The binder studied here covers a surface made mostly of loops and short helical stretches on 4-hydroxy-tetrahydrodipicolinate reductase from Lactobacillaceae. It is a nanobody, numbered sequentially rather than by an antibody scheme. All structures and outcomes below reflect what a prediction model computes, and none was measured in a laboratory.

Target sequence: MIKAIVSGFTGSMGQKVLAMINGESDLQLVGAFNPIIKSLDPADYDLDDSVKVFNDLSQIDIAADIWIDFSIPSAVFENTKFAIEHGIRPVIGTSGMSEEQVSELKELADSKKVGGIIASNFGVSAVLMMKFAQVAAKYFDHSEVLEFHHEDKLDAPSGTAMNTAKLIHEVQGKDQESNPNEQDKIGARGGDYHGIKIHAVRLPGFVADEEVIFGGQGETLTIKQSTTDRASFMKGVRIAISEVMKRDELIIGLEKII

Starting nanobody: QVQLVESGGGLVQPGGSLRLSCVDSRSFISENVANWYRQAPGKERELVAALFIRGHPEYADSVKGRFTISRDNAKNTVYLQMRDLKPEDTAVYYCNLLDDDPSYRSPWGQGTQVTVSS

Backbone model:
Amino acid sequence: MIKAIVSGFTGSMGQKVLAMINGESDLQLVGAFNPIIKSLDPADYDLDDSVKVFNDLSQIDIAADIWIDFSIPSAVFENTKFAIEHGIRPVIGTSGMSEEQVSELKELADSKKVGGIIASNFGVSAVLMMKFAQVAAKYFDHSEVLEFHHEDKLDAPSGTAMNTAKLIHEVQGKDQESNPNEQDKIGARGGDYHGIKIHAVRLPGFVADEEVIFGGQGETLTIKQSTTDRASFMKGVRIAISEVMKRDELIIGLEKII
Amino acid sequence: QVQLVESGGGLVQPGGSLRLSCVDSRSFISENVANWYRQAPGKERELVAALFIRGHPEYADSVKGRFTISRDNAKNTVYLQMRDLKPEDTAVYYCNLLDDDPSYRSPWGQGTQVTVSS
Repeated sequence: MIKAIVSGFTGSMGQKVLAMINGESDLQLVGAFNPIIKSLDPADYDLDDSVKVFNDLSQIDIAADIWIDFSIPSAVFENTKFAIEHGIRPVIGTSGMSEEQVSELKELADSKKVGGIIASNFGVSAVLMMKFAQVAAKYFDHSEVLEFHHEDKLDAPSGTAMNTAKLIHEVQGKDQESNPNEQDKIGARGGDYHGIKIHAVRLPGFVADEEVIFGGQGETLTIKQSTTDRASFMKGVRIAISEVMKRDELIIGLEKII
Repeated sequence: QVQLVESGGGLVQPGGSLRLSCVDSRSFISENVANWYRQAPGKERELVAALFIRGHPEYADSVKGRFTISRDNAKNTVYLQMRDLKPEDTAVYYCNLLDDDPSYRSPWGQGTQVTVSS
């Protein structure tokens, strides 16, 4: 029985984590944490009476195996640090930590021999697409990334598309050559990461799609994933839980364990 | 893009009532924590009420017992029922739906002005 604390339990992703835990016979919710709540009565959140509700890290005195975090950028560093310091294995989906903060947490996890993971994407299909793109990048010198999101997405390119381009470039070890005679009159050739073009589509009807197109002499290869429901991320979270129980270091990225 | 539209504000005498409405045409309100904030001139924006996904409400101490937050999922609308209004409740009121993914967080809307004066 793996004992879990869920941070950010009142939010959309937190609620999905609670439902996933409730559906798993080897997982037990023992604590729920959110610094902005006033009520600590589990009944107010439809939680079993055995679950302890907290709004202050310093008050958390229960034993737990894992800390699942879908909270906010301003809280995630201290939450993760608290978990590692107390021997609780972090499973972190919250963004916003700097490279320096992540490095500090990795050193702490190493010294404490506490397994954990920080992942920007728990979608199995997206992670597999990125892994397959790394394999393809060994055999194709030319690729472009297309990402498709709902019109409400505030930024471009998506974090996943940016990671895909970075992973391709790391494998190739060189910049993709551009055509010096190319004329991009209105920005139709998209963003550019070391010669890899990234194209962002924003339309109603999409949630989160991405495809990578590799081109070669006489052939193309397309690797595409489509995410229509963010509840699908729970499979990635479940995989991460099993893996961090076997580890004694902090892993960055779900692609390192799939 | 119309994202969050607050309405229902106005000029009211002390002790009066108003019902504020918030409509988000892009998402289902029932899947997010709904919040009402207010900002008085020269003050920071402050949380007034929150309605958690499972229906638990929380209120700032200054409005507890006078304000009620609720939602109507059929109308995709969040309400703030304000009773026994006081001059210190004068502010622009904003709603916000929290999402775990900051890439999808809605920007603030224009808000709705509530003015309590005799």

Initially, the binder's CDR2 loop lies against the target's Thr10, Gly11, Gln15, Ile37 to Ser39 and Asp44 to Asp46. CDR3 meets target Gly11 to Met13, Asp152 to Leu154 and Arg230, while CDR1 reaches Asp152. Each trial changes the best design so far and is compared with it.

Trial 1. What happens with isoleucine in place of Asp99 in CDR3?

Result: The calculation favors the change, and it is kept. Asp99 forms a salt bridge with target Arg230, whereas isoleucine has no lasting target contact. Binder Arg105 now rests against target Leu154, so the benefit may come indirectly, from how the loop settles.

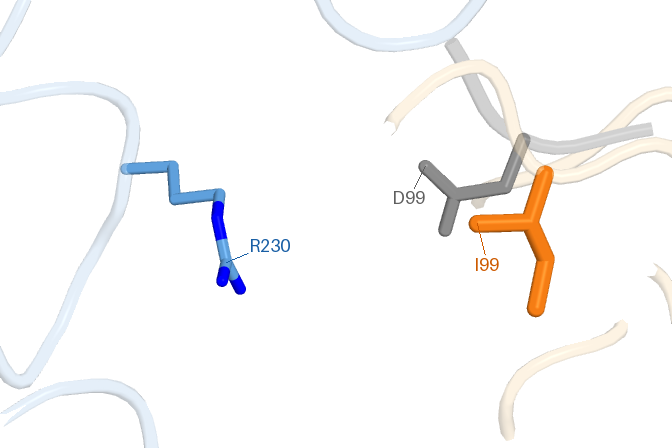
Isoleucine in place of Asp99 near target Arg230, with the old side chain gray, the new one orange and target residues blue. Here and below, any dashes link polar atoms that lie close in one sampled model; the text counts only contacts that most of the models share.

Trial 2. How does tyrosine fare in place of Arg54 in CDR2?

Result: It is strongly disfavored by the calculation. Arg54 lies against target Gln15 and Asp46 and pairs with the latter's negative charge. Neutral tyrosine cannot form that salt bridge, which may be why this variant has no reliably predicted binding position.

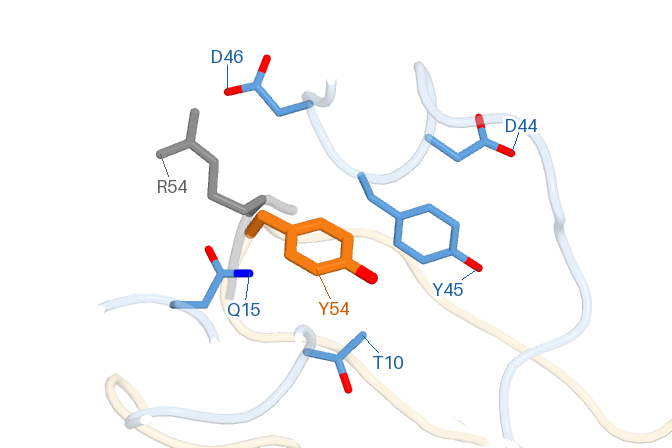
Tyrosine in place of Arg54, with target Gln15 and Asp44 to Asp46.

Trial 3. What does methionine do in place of Asn32 in CDR1?

Result: A large reduction in affinity is expected. Asn32 only grazes target Ser12, and with methionine the complex becomes uncertain. So light a contact explains little, though the small polar side chain may help shape the loop.

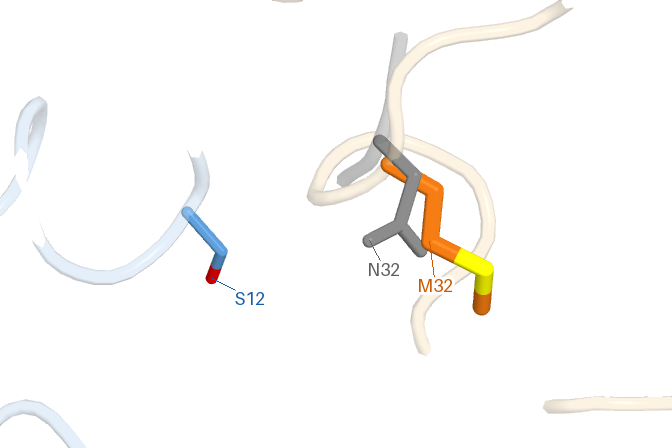
Methionine in place of Asn32, near target Ser12.

Trial 4. What follows from lysine in place of Tyr59 in CDR2?

Result: The calculation strongly disfavors it and cannot place the binder with confidence. Tyr59 hydrogen-bonds to target Lys38 through its backbone, which lysine could also do. The contacts leave this outcome unexplained.

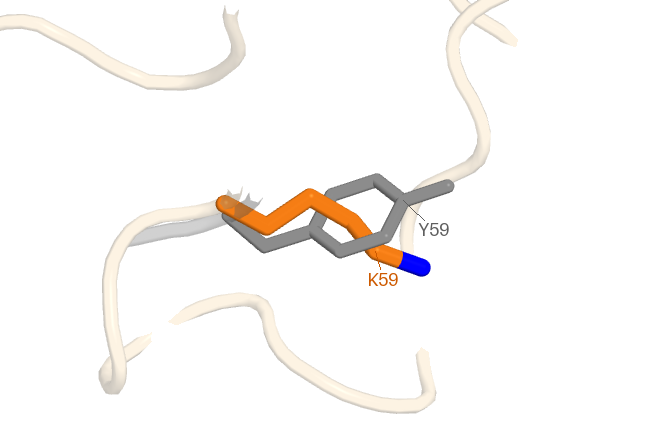
Lysine in place of Tyr59, with no target residue close enough to draw.

Trial 5. How does arginine compare with Ser103 in CDR3?

Result: Arginine is expected to reduce affinity sharply. Ser103 hydrogen-bonds to target Lys153, while the variant yields no dependable complex. A long, positive side chain may be crowded here, or repelled by target Lys153 and Arg230.

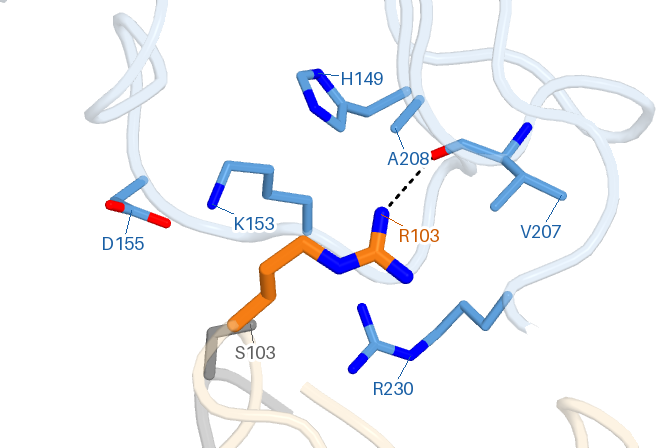
Arginine in place of Ser103, with target His149, Lys153, Asp155 and Arg230.

Trial 6. What is the effect of methionine in place of Ala34 in CDR1?

Result: Predicted affinity is essentially unchanged, and alanine stays. Neither residue keeps a contact with the target, so the extra bulk appears tolerated but unused.

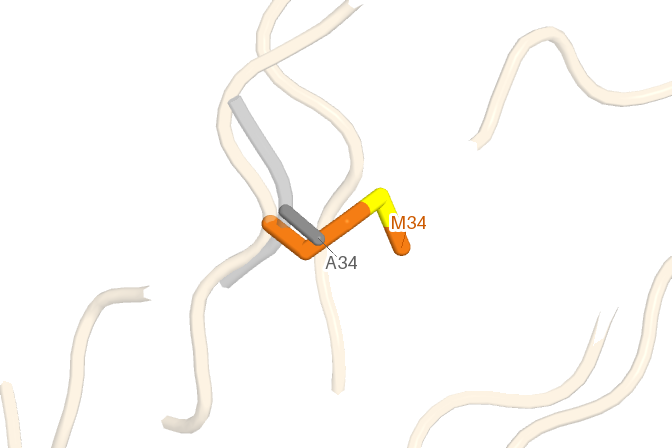
Methionine in place of Ala34, with no target residue close enough to draw.

Trial 7. What happens with phenylalanine in place of Leu98 in CDR3?

Result: This change is expected to enhance affinity and joins Ile99 in the best design so far. Leucine has no persistent target contact, but phenylalanine reaches target Ile72. The larger ring probably helps by covering nonpolar surface.

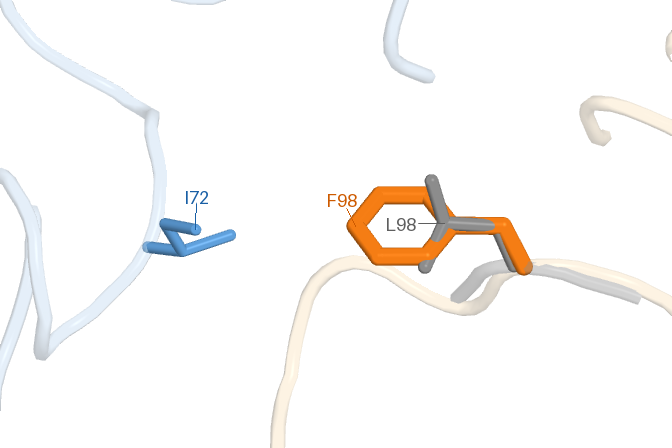
Phenylalanine in place of Leu98, beside target Ile72.

Trial 8. How does lysine fare in place of His56 in CDR2?

Result: It is disfavored by the calculation. His56 sits against target Asp44 and Tyr45. Lysine keeps Asp44, adding a salt bridge and a backbone hydrogen bond, but loses Tyr45. Binder Gly55 and Glu58 also gain hydrogen bonds, to target Asp46 and Tyr45 respectively. These polar gains apparently do not make up for the ring's fit.

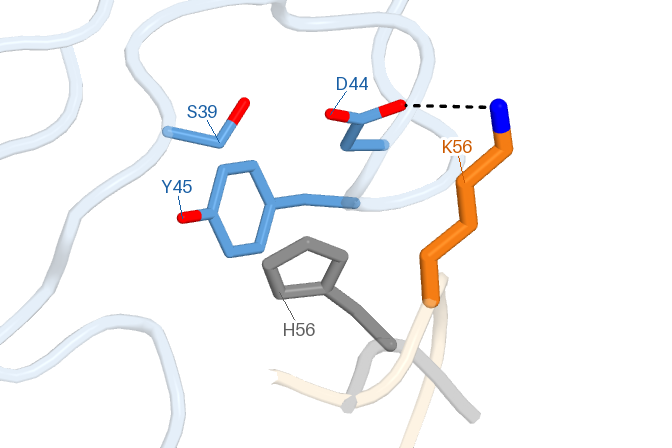
Lysine in place of His56, with target Ser39, Asp44 and Tyr45.

Trial 9. With Phe98 now present, what does tyrosine do in place of Arg54?

Result: Again the calculation strongly disfavors it. Arginine's contacts with target Gln15 and Asp46 give way to an uncertain complex, so Phe98 does not appear to compensate for the missing salt bridge.

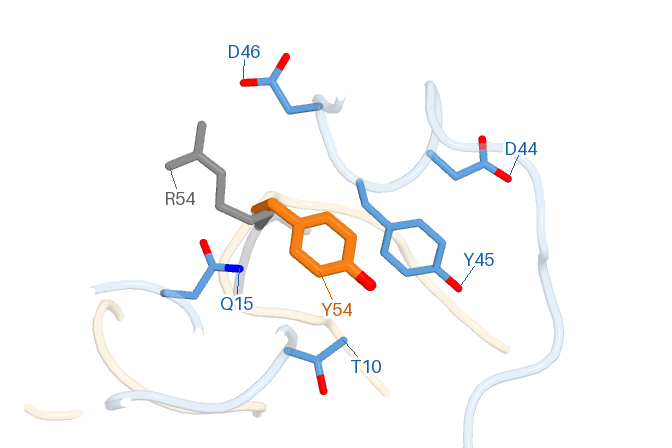
Tyrosine in place of Arg54, beside target Thr10, Gln15 and Asp44 to Asp46.

Trial 10. What follows from restoring aspartate in place of Ile99?

Result: The reversal is expected to reduce affinity. Unlike isoleucine, aspartate bridges to target Arg230, and binder Glu58 gains a hydrogen bond to target Tyr45. However, binder Tyr104 loses its hydrogen bond to Arg230. As in the first trial, the salt bridge seems not to repay its cost, perhaps that of stripping water from charged groups.

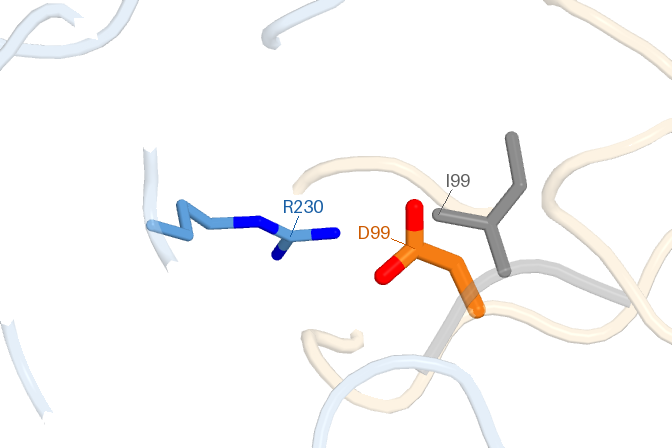
Aspartate in place of Ile99, near target Arg230.

Trial 11. What happens with histidine in place of Asn32 and isoleucine in place of Asp100?

Result: The pair is strongly disfavored by the calculation, leaving no trustworthy binding position. Asn32 just brushes target Ser12. Asp100, in CDR3, nestles against target Gly11 to Met13 and hydrogen-bonds to the backbone of Ser12 and Met13. Isoleucine's side chain cannot make those bonds, but either change could be responsible.

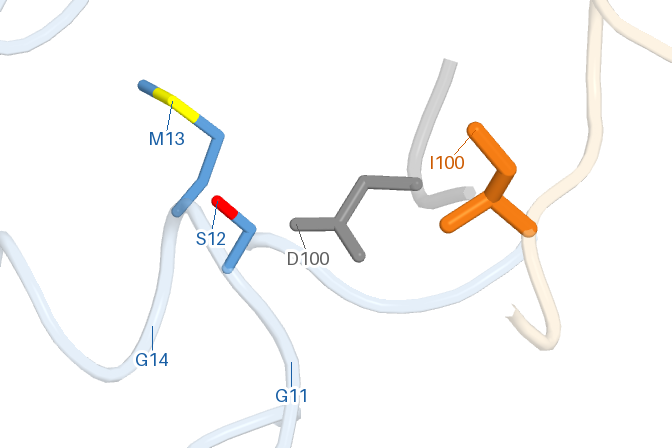
Isoleucine in place of Asp100 beside target Gly11 to Gly14, with the variant laid onto the earlier design's pose.

Trial 12. How do tyrosines fare in place of both Arg54 and Glu58 in CDR2?

Result: Together they are expected to enhance affinity, and both are carried forward. Tyr54 keeps target Gln15 and trades Asp46 for Ala19. Glu58 lies against target Ile37 and Lys38 and hydrogen-bonds to the backbone of Lys38 and Ser39, whereas Tyr58 covers Ser39, Asp44 and Tyr45.

Elsewhere, binder Val2, Arg26 and Val33 gain contacts with target Asp152, Glu151 and Gly11, respectively. Binder Phe52, Ile53 and His56 lose their packing against target Ile37, Gly11 and Asp44. This suggests a shift in position that accommodates Tyr54, which is disfavored alone. Tyr58 is never tried alone, so the credit belongs to the pair.

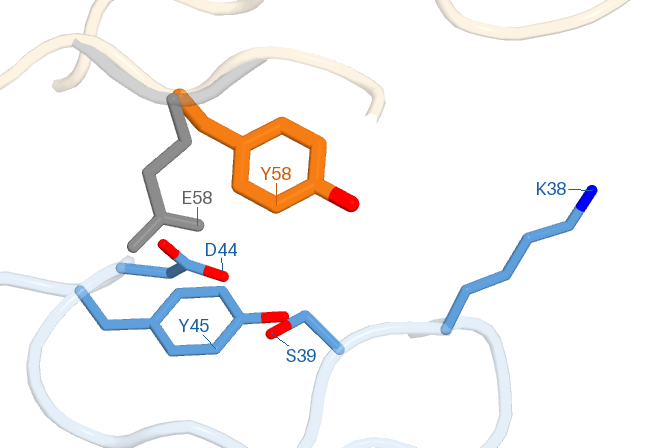
Tyrosine in place of Glu58 beside target Lys38, Ser39, Asp44 and Tyr45, with the old binder laid onto the new pose.

Trial 13. What does methionine do in place of Ile53 in CDR2?

Result: Affinity is expected to fall sharply. Isoleucine touches target Ser12, Gln15 and Lys16, but methionine retains only Gln15. Binder His56 also loses its backbone partner, target Asp44, and its contact with Tyr45. The branched side chain probably seats the loop better than a flexible one.

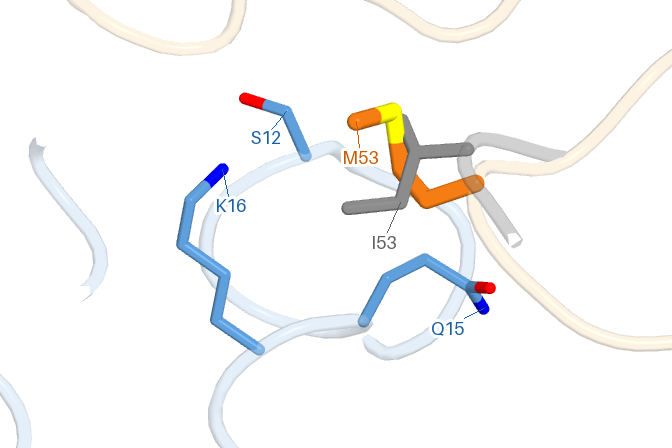
Methionine in place of Ile53, with target Ser12, Gln15 and Lys16.

Trial 14. How does serine compare with Val33 in CDR1?

Result: Serine is strongly disfavored by the calculation, and the binder's placement becomes unclear. Valine rests on target Gly11, whose lack of a side chain permits close approach. Smaller, polar serine probably fills that space poorly.

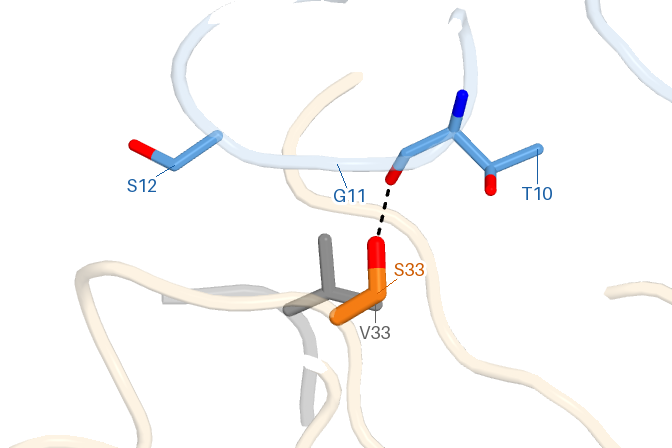
Serine in place of Val33, near target Thr10 to Ser12.

Trial 15. What follows from histidine in place of Tyr104 and isoleucine in place of Arg105 in CDR3?

Result: The calculation strongly disfavors the pair and finds no convincing complex. Tyr104 lies along target His150, Asp152 and Lys153, and Arg105 against Leu154. Shorter side chains may cover this loop less well, though their separate effects are unknown.

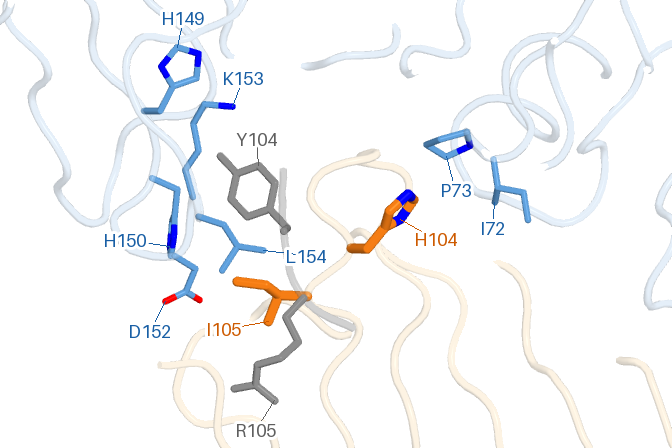
Histidine and isoleucine in place of Tyr104 and Arg105 near target His149 to Leu154, with the variant laid onto the earlier design's pose.

The best design overall comes from trial 12 and carries Tyr54, Tyr58, Phe98 and Ile99. The calculation favors it greatly over the start and models its interface confidently.

Final nanobody: QVQLVESGGGLVQPGGSLRLSCVDSRSFISENVANWYRQAPGKERELVAALFIYGHPYYADSVKGRFTISRDNAKNTVYLQMRDLKPEDTAVYYCNLFIDDPSYRSPWGQGTQVTVSS

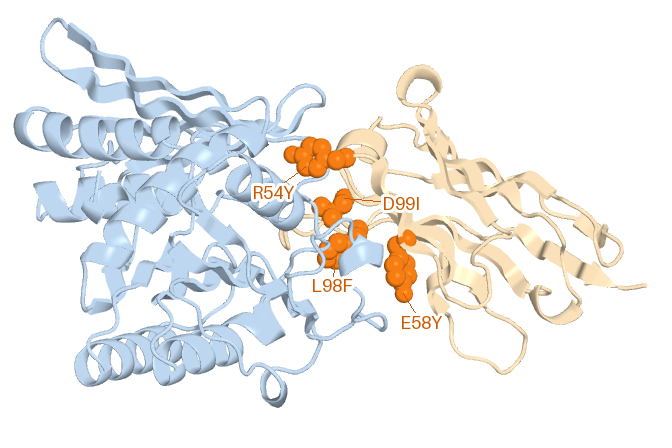
The final complex, with the target pale blue, the binder pale orange and the changed side chains as orange spheres.

Around target Gly11 to Ala19, the predictions favor close nonpolar packing from binder Val33, branched Ile53 and aromatic Phe98, which ends up against Gly11. Binder Asp100 supplies hydrogen bonds to the backbone there. In CDR2, they favor rings: His56 and Tyr58 against target Asp44 and Tyr45, and Tyr54 against Gln15 and Ala19, provided Tyr58 accompanies it. Along target His150 to Asp155, the favored design retains small, polar Ser103, aromatic Tyr104 and long Arg105, with Arg26 pairing with the target's acidic residues.

The predictions argue against replacing binder Asn32 or Tyr59 with the residues tried, and against serine at 33, methionine at 53 or arginine at 103. They also caution against judging a change by its salt bridges, since Asp99 and Lys56 each form one and are both disfavored.